Engineer: Our target is a YdhG-like domain-containing protein from Myxococcus, possibly just one domain of it. The site is a patch of strands and neighbouring loops, and we start from a 93-residue minibinder.

The target is: MRAADFAHGPGYAASTSPLEMSWCWREATRVSNRSEEVERFMQELEHARKDEVESLRTAILAAHPGIAERIKWNAPSFCFKDDDRVTFKLKPKDCVQLIFHRGAKVKATQGFSFDDTSGLLQWAAPDRAIVTLRDLAEVKAKKKALCQVVVQWMEATSQ

The starting binder is: MLVEEIKKLLKSGSPKSYIRVLEYALEALKEYKRSPPSTISEAIALLLQFFIENVPDEEDKEIMEKLYQGYLFDLEESIKKIEELLKKYKEKQ

Predicted starting complex, target first:
């Protein structure tokens, strides 16, 4: 039990101002949308693209305050409104892949559509797609567009 | 095509073929691993959902529910799990 217990201090419970809310976010970042479970997973991860994964993880968590994280399918998974929507696929060891999906249950694909203006999504099914990034240079080049499409996907699939 | 054949099979509602559902799922996963088109992923989902909805064994149902959620994340592990279930059901026959 370390700094995480300190981050739950009385200041957060008494916050009535935007500044106090901002302070709580700075002090409790790993409590609000970072997970100790995912931190331990990342510390132990052996993957050729580990730095790229961490860079994308950090950027995605920062892209929207409603994004949470957990471990699912043996990888970091990003949740929106309490269900997984974008999950790393770490089985390929020489690239970084993200699966865009609609959570655990099959949903009807009739009537579902998503307009991917980023060009990043490679469709695996009518409502499931894959993004593949090969190295740090490609991550840096595409990070902004990827974070935008992650948020768009999460908003579109969480109706 | 294969997706339409699977849909016709599942409409028949035959309970005699958890083995056949597992065989089709295995073949679809192997084909998806080799050459992923979107219609094969839909076929996989339909077959796994049919198994989940109809199988009486709760342990097998739970295994298949995990596969349904995650087969895109590890196709080789998913194939192995389907092969294990298939062996189990063939030995029960």
């Amino acid at each position: 039990m370390r700094a995480a217990d300190f981050a739950h201090g009385p200041g957060y419970a008494a916050s009535t101002s935007p500044l106090e809310m901002s302070w709580c976010w700075r002090e409790a970042t790993r409590v609000s949308n970072r997970s100790e479970e995912v931190e331990r997973f990342m510390q132990e991860l052996e993957h050729a693209r580990k730095d790229e994964v961490e860079s994308l993880r950090t950027a995605i968590l920062a892209a929207h305050p409603g994004i949470a994280e957990r471990i699912k399918w043996n990888a970091p998974s990003f949740c929106f409104k309490d269900d997984d929507r974008v999950t790393f696929k770490l089985k390929p060891k020489d690239c970084v892949q993200l699966i865009f999906h609609r959570g655990a249950k099959v949903k009807a694909t009739q009537g579902f559509s998503f307009d991917d203006t980023s060009g990043l999504l490679q469709w695996a099914a009518p409502d499931r797609a894959i993004v593949t990034l090969r190295d740090l240079a490609e991550v840096k080049a595409k990070k902004k567009a990827l974070c935008q499409v992650v948020v768009q996907w999460m908003e579109a699939t969480s109706q | 095509m294969l997706v339409e054949e699977i849909k016709k099979l599942l409409k028949s509602g035959s309970p005699k073929s958890y083995i056949r559902v597992l065989e089709y799922a295995l073949e679809a996963l192997k084909e998806y691993k080799r050459s992923p088109p979107s219609t094969i992923s839909e076929a996989i989902a339909l077959l796994l959902q049919f198994f989940i909805e109809n199988v009486p064994d709760e342990e097998d149902k739970e295994i298949m529910e995990k596969l349904y959620q995650g087969y895109l994340f590890d196709l080789e592990e998913s194939i192995k799990k389907i092969e294990e279930l298939l062996k189990k059901y063939k030995e029960k026959q």

Analyst: Every structure and binding effect here is computed; none is measured. Initially, the binder's fourth helix presents Tyr68, Gln69, Leu72 and Phe73, and the following loop pairs Asp74 with the target's Lys91. Each variant is compared with the baseline, the best design so far.

Engineer: What would you expect the binder's Leu72 to Lys to do to binding?

Analyst: Probably weaken it. Leu72 rests against the target's Arg128, and its backbone hydrogen-bonds to the target's Lys89. The variant has no reliable pose, but a positive charge beside that arginine is a plausible liability. We keep leucine.

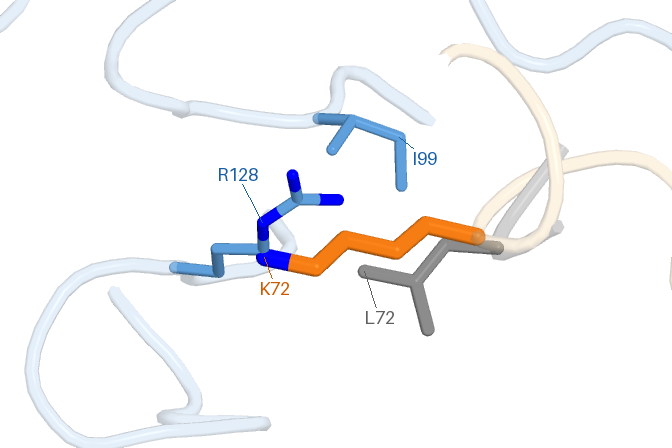
Leu72 to Lys, laid onto the earlier pose near the target's Ile99 and Arg128, with the old side chain gray, the new one orange and target residues blue. Each close-up shows one of several predicted models, with close polar atoms joined by dashes; the description keeps to bonds found in a majority of the models.

Engineer: With Ala45 to Arg in the third helix, is the binder stronger or weaker?

Analyst: Stronger, by prediction. Alanine only grazes the target's Val106, whereas arginine reaches the target's Thr109, packing and hydrogen-bonding there. The binder's Ser41 also gains contact with the target's Ala125, and its Gln69 bonds to the target's Gly103 backbone. The longer reach probably helps, and this becomes the baseline.

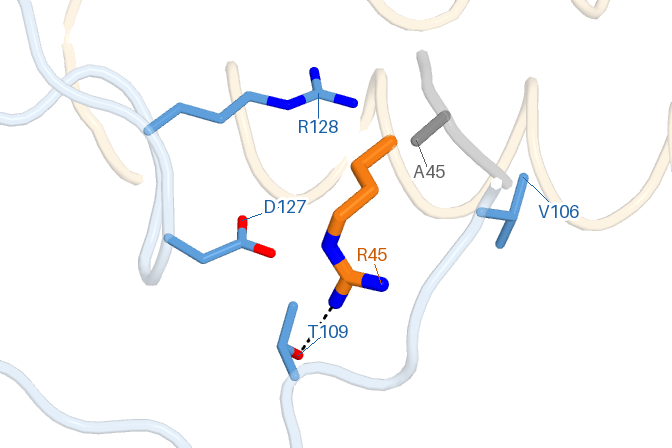
Ala45 to Arg, with the target's Val106, Thr109, Asp127 and Arg128.

Engineer: Does Glu42 to Phe undermine what the baseline does well?

Analyst: Yes, it is predicted to. Glu42 has no lasting contact, and phenylalanine settles against the target's Ala125 and Pro126. But the binder's Arg45 leaves the target's Thr109 for a salt bridge with its Asp127, close to its positively charged Arg128. That rearrangement may outweigh the added packing, so the baseline stays.

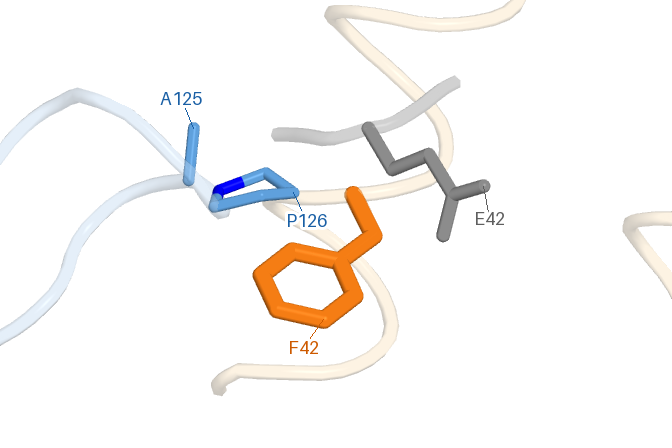
Glu42 to Phe, with the target's Ala125 and Pro126.

Engineer: Do Pro56 to Asp and Phe73 to Leu together raise, lower or preserve binding?

Analyst: They lower predicted binding sharply, leaving no dependable pose. The binder's Pro56 sits in a loop without steady target contact, while its Phe73 lies against the target's Trp73, Thr87, Phe88, Lys89 and Ile99. I suspect the lost ring, though this pair cannot separate the two mutations.

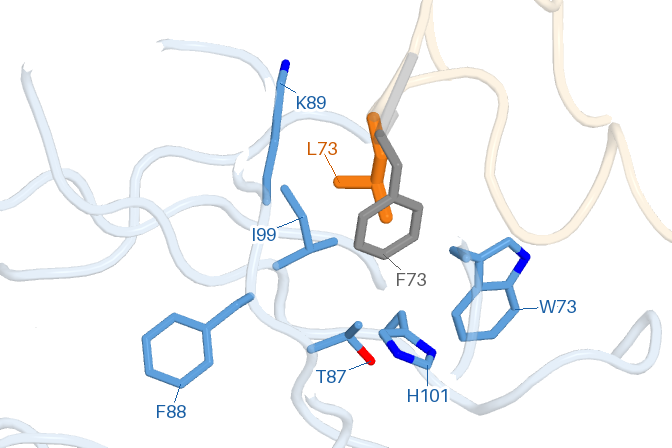
Phe73 to Leu, laid onto the earlier pose among the target's Trp73, Thr87, Phe88, Lys89 and Ile99.

Engineer: Does Gln69 to Asp weaken the interaction?

Analyst: Yes, in the prediction, and the pose becomes uncertain. Glutamine touches the target's Trp73 and His101 and hydrogen-bonds to its Gly103 backbone and Arg128. Aspartate is shorter and its side chain cannot donate a hydrogen bond, so it may not sustain that network.

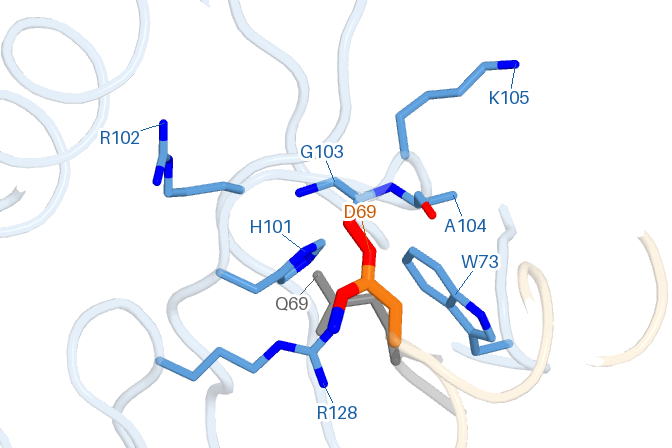
Gln69 to Asp, with the target's Trp73, His101, Gly103 and Arg128.

Engineer: What happens if we go with Phe73 to Leu alone?

Analyst: Predicted binding gets much weaker, with no trustworthy pose. This mutation therefore suffices for a large loss without any change at the binder's Pro56. Leucine is hydrophobic too, but presumably cannot cover the target's Trp73 and adjoining strands as a broad, flat ring does.

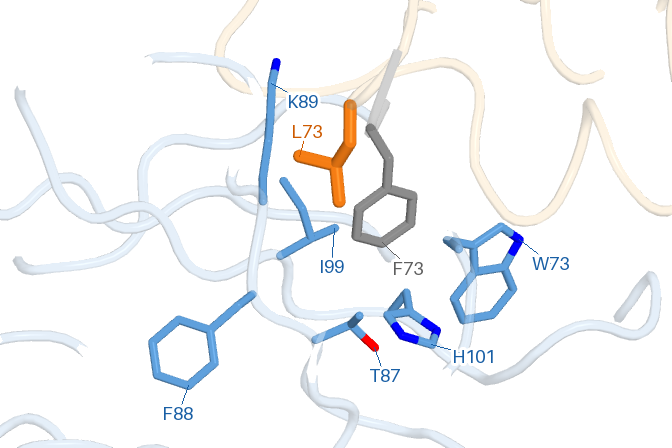
Phe73 to Leu, laid onto the earlier pose beside the target's Trp73, Thr87, Lys89 and Ile99.

Engineer: What would you expect from Gln49 to Arg with Glu65 to Gln?

Analyst: Probably weaker binding. Gln49 leans on the target's Val106, and Glu65 just brushes the target's Ala104. Both mutations make the binder more positive near a lysine-bearing target loop, which could be unfavourable. Without a settled pose, I can't blame either one, and the baseline stands.

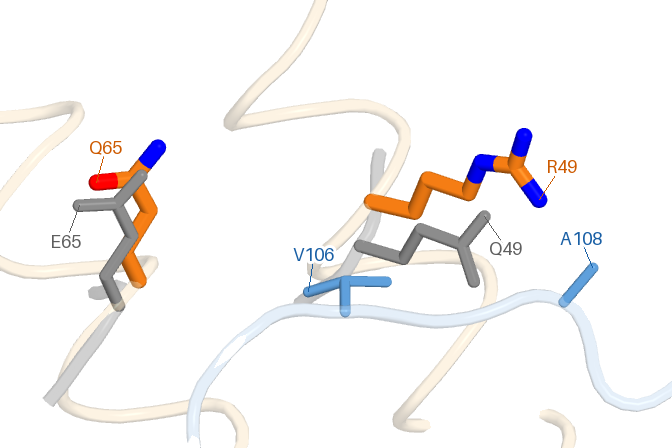
Gln49 to Arg and Glu65 to Gln, with the target's Val106 and Ala108.

Engineer: Would Glu42 to Phe with Arg45 to Asp make a stronger or weaker binder?

Analyst: A stronger one, as modelled, and both are carried forward. Position 45 trades its bond to the target's Thr109 for a salt bridge with the target's Arg128, despite the like-charged Asp127 nearby. Phe42 only skims that threonine, and the binder's Tyr32 gains a bond to the target's Ala124 backbone. Since Phe42 lost ground alongside Arg45, aspartate seems its better partner, though we have no variant with Asp45 alone.

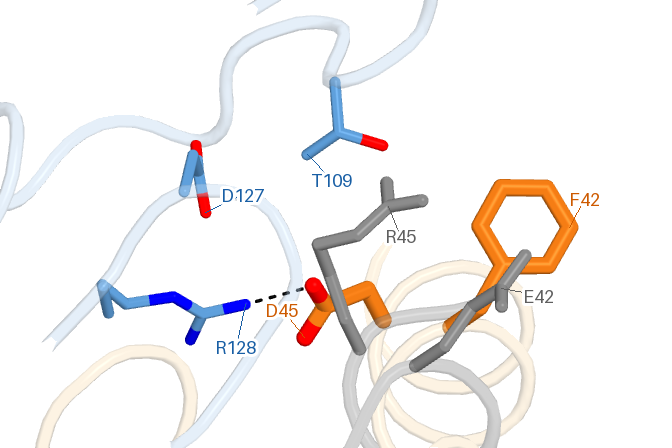
Arg45 to Asp and Glu42 to Phe, with the target's Thr109, Asp127 and Arg128.

Engineer: Do Tyr32 to His and Phe73 to Met undermine this baseline?

Analyst: Yes, severely by prediction, and no clear pose emerges. Histidine may fall short of the target's Ala124 backbone, which the tyrosine reaches, and flexible methionine lacks the ring that meets the target's Trp73. Either could be responsible.

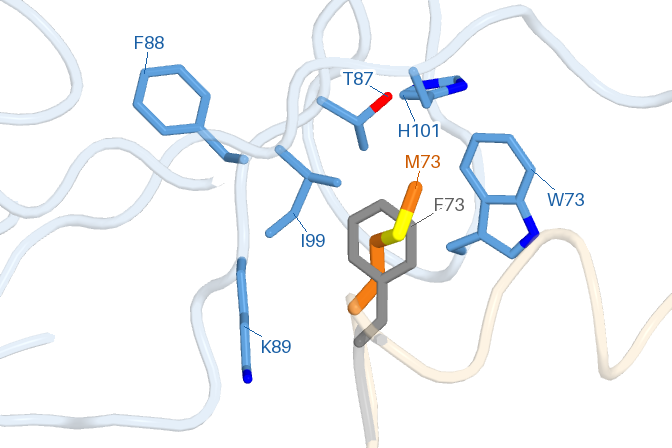
Phe73 to Met, with the target's Trp73, Thr87, Lys89 and Ile99.

Engineer: Do Gln49 to Met and Gly70 to Met raise, lower or preserve binding?

Analyst: They lower it greatly in the model, with the pose left in doubt. Gln49 contacts the target's Val106, and Gly70 sits at the fringe of the target's Trp73. A long side chain replacing glycine might crowd that tryptophan, but the pair doesn't establish this.

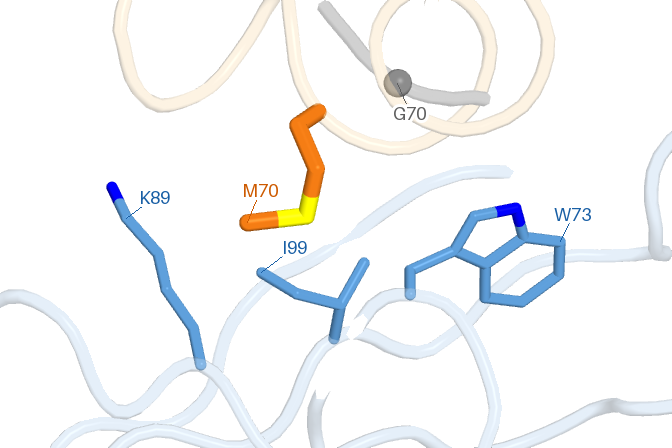
Gly70 to Met, with the target's Trp73, Lys89 and Ile99.

Engineer: On the present baseline, does Phe73 to Leu weaken the interaction?

Analyst: Yes, the predicted loss is large, again without a reliable pose. The ring still lies against the target's Trp73, Thr87, Lys89 and Ile99, and the binder's new Phe42 and Asp45 apparently cannot compensate for its removal.

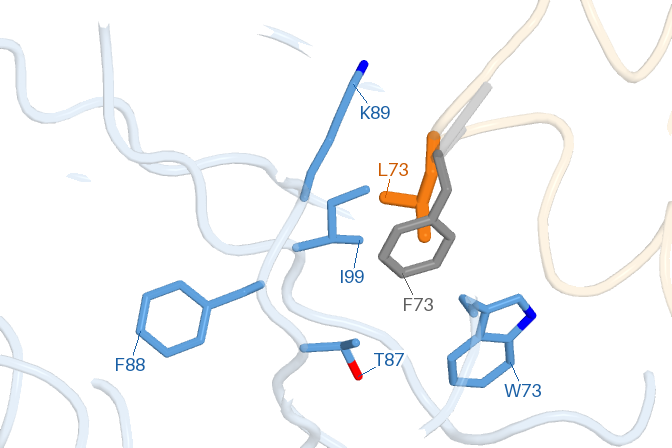
Phe73 to Leu, laid onto the earlier pose near the target's Trp73, Thr87, Lys89 and Ile99.

Engineer: And what happens with Gln69 to Asp here?

Analyst: Computed binding gets much weaker, and the pose is unresolved. In this baseline, Gln69 no longer bonds to the target's Arg128, yet still meets its Trp73, His101 and Gly103 backbone. Those remaining contacts seem to need glutamine's length or neutral amide.

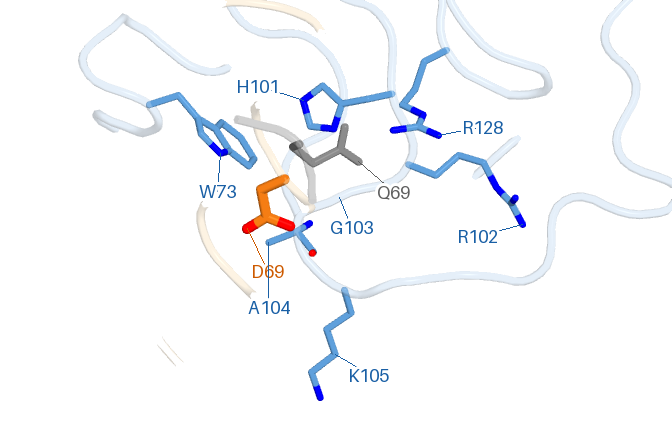
Gln69 to Asp, laid onto the earlier pose near the target's Trp73, His101 and Gly103.

Engineer: What would you expect from Gln49 to Tyr with Asp74 to Glu?

Analyst: Probably far weaker binding, with no convincing pose. Tyrosine adds bulk where Gln49 meets the target's Val106. Glutamate keeps the charge of Asp74 but lengthens the side chain, possibly upsetting its salt bridge with the target's Lys91. Their effects can't be separated.

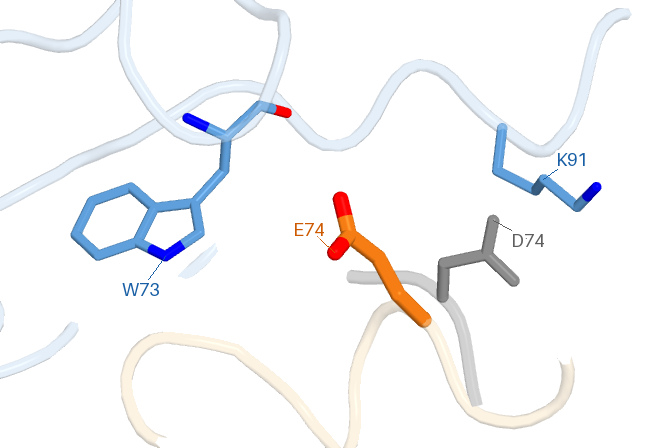
Asp74 to Glu, laid onto the earlier pose beside the target's Trp73 and Lys91.

Engineer: Does Tyr68 to Leu give a stronger or weaker binder?

Analyst: Much weaker, by prediction, and its placement is uncertain. Tyr68 lies along the target's Lys105 and Val106, with a backbone hydrogen bond to the target's Arg128. Leucine could keep a backbone bond, so the lost aromatic surface is the likelier cause.

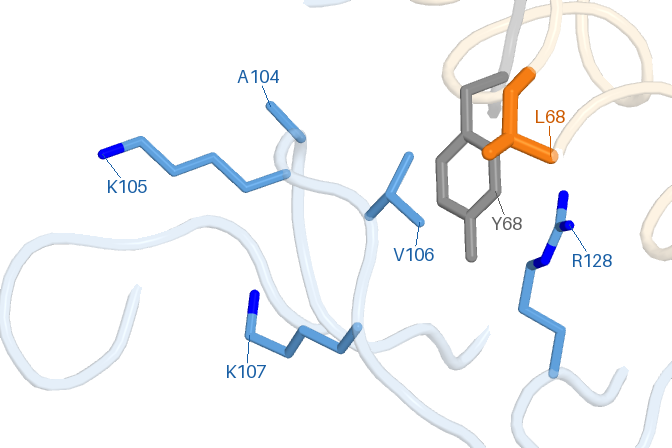
Tyr68 to Leu, with the target's Lys105, Val106 and Arg128.

Engineer: Does Gln49 to Arg, by itself, undermine the baseline?

Analyst: No, it builds on it, with a large predicted gain, and we keep it. Where glutamine rested on the target's Val106, arginine hydrogen-bonds to its Lys107 backbone and forms a salt bridge with its Asp127. The pose shifts: the binder's Pro37, Ser41 and Phe42 now meet the target's Gln122, Ala124 and Trp123, respectively. The binder's Tyr32 loses its hydrogen bond, and its Asp45 loses its salt bridge.

The earlier variant containing Arg49 also had Gln65, Arg45 and Glu42. Replacing the neighbouring Arg45 with aspartate may make the new positive charge easier to accommodate, but that isn't isolated.

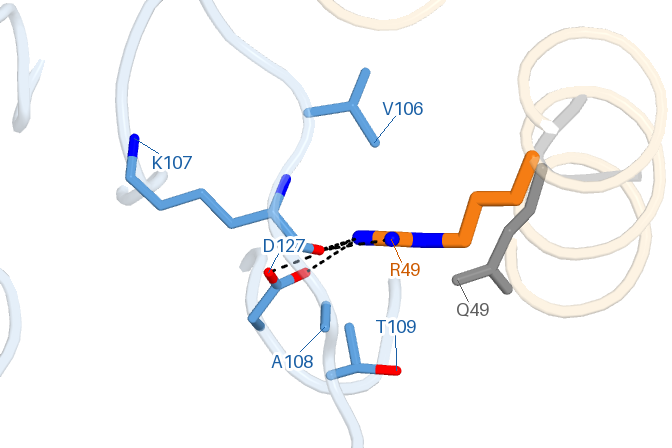
Gln49 to Arg, with the old binder laid onto the new pose near the target's Val106, Lys107 and Asp127.

Engineer: Which design comes out best overall?

Analyst: That last variant, which differs from the start by Glu42 to Phe, Ala45 to Asp and Gln49 to Arg. It is predicted to bind far better than the starting design, with a well-defined interface.

Its sequence is: MLVEEIKKLLKSGSPKSYIRVLEYALEALKEYKRSPPSTISFAIDLLLRFFIENVPDEEDKEIMEKLYQGYLFDLEESIKKIEELLKKYKEKQ

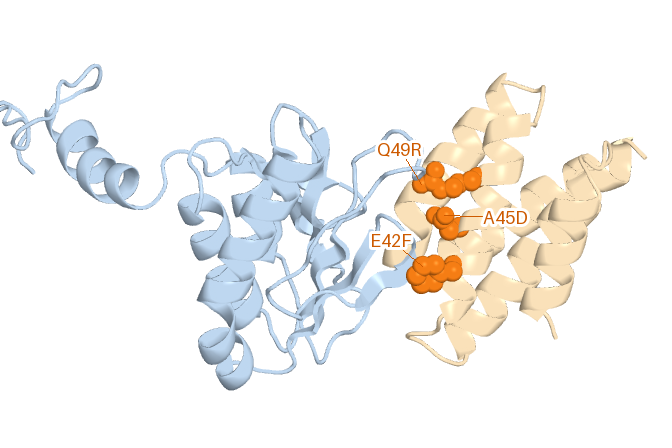
The whole final complex, with the target pale blue, the binder pale orange and side chains that differ from the start as orange spheres.

Engineer: So what does this target want from a binder?

Analyst: On the binder's fourth helix, the predictions favor aromatic rings at 73, against the target's Trp73 and strands, and at 68, against its Val106. They favor glutamine at 69 and uncharged leucine at 72, near the target's Arg128. The binder's Asp74 retains its salt bridge with the target's Lys91, though it is never varied alone.

On the third helix, they favor a combination: Phe42 along the target's strand and loop from Trp123 to Pro126, Asp45 beside the target's Ala125, and Arg49 reaching the target's Asp127 and Lys107 backbone.

They argue against leucine replacing the rings at binder positions 68 or 73, aspartate at 69 and lysine at 72. Choose 42, 45 and 49 together, because a residue that appears in a weaker predicted binder can suit the target once its neighbours change.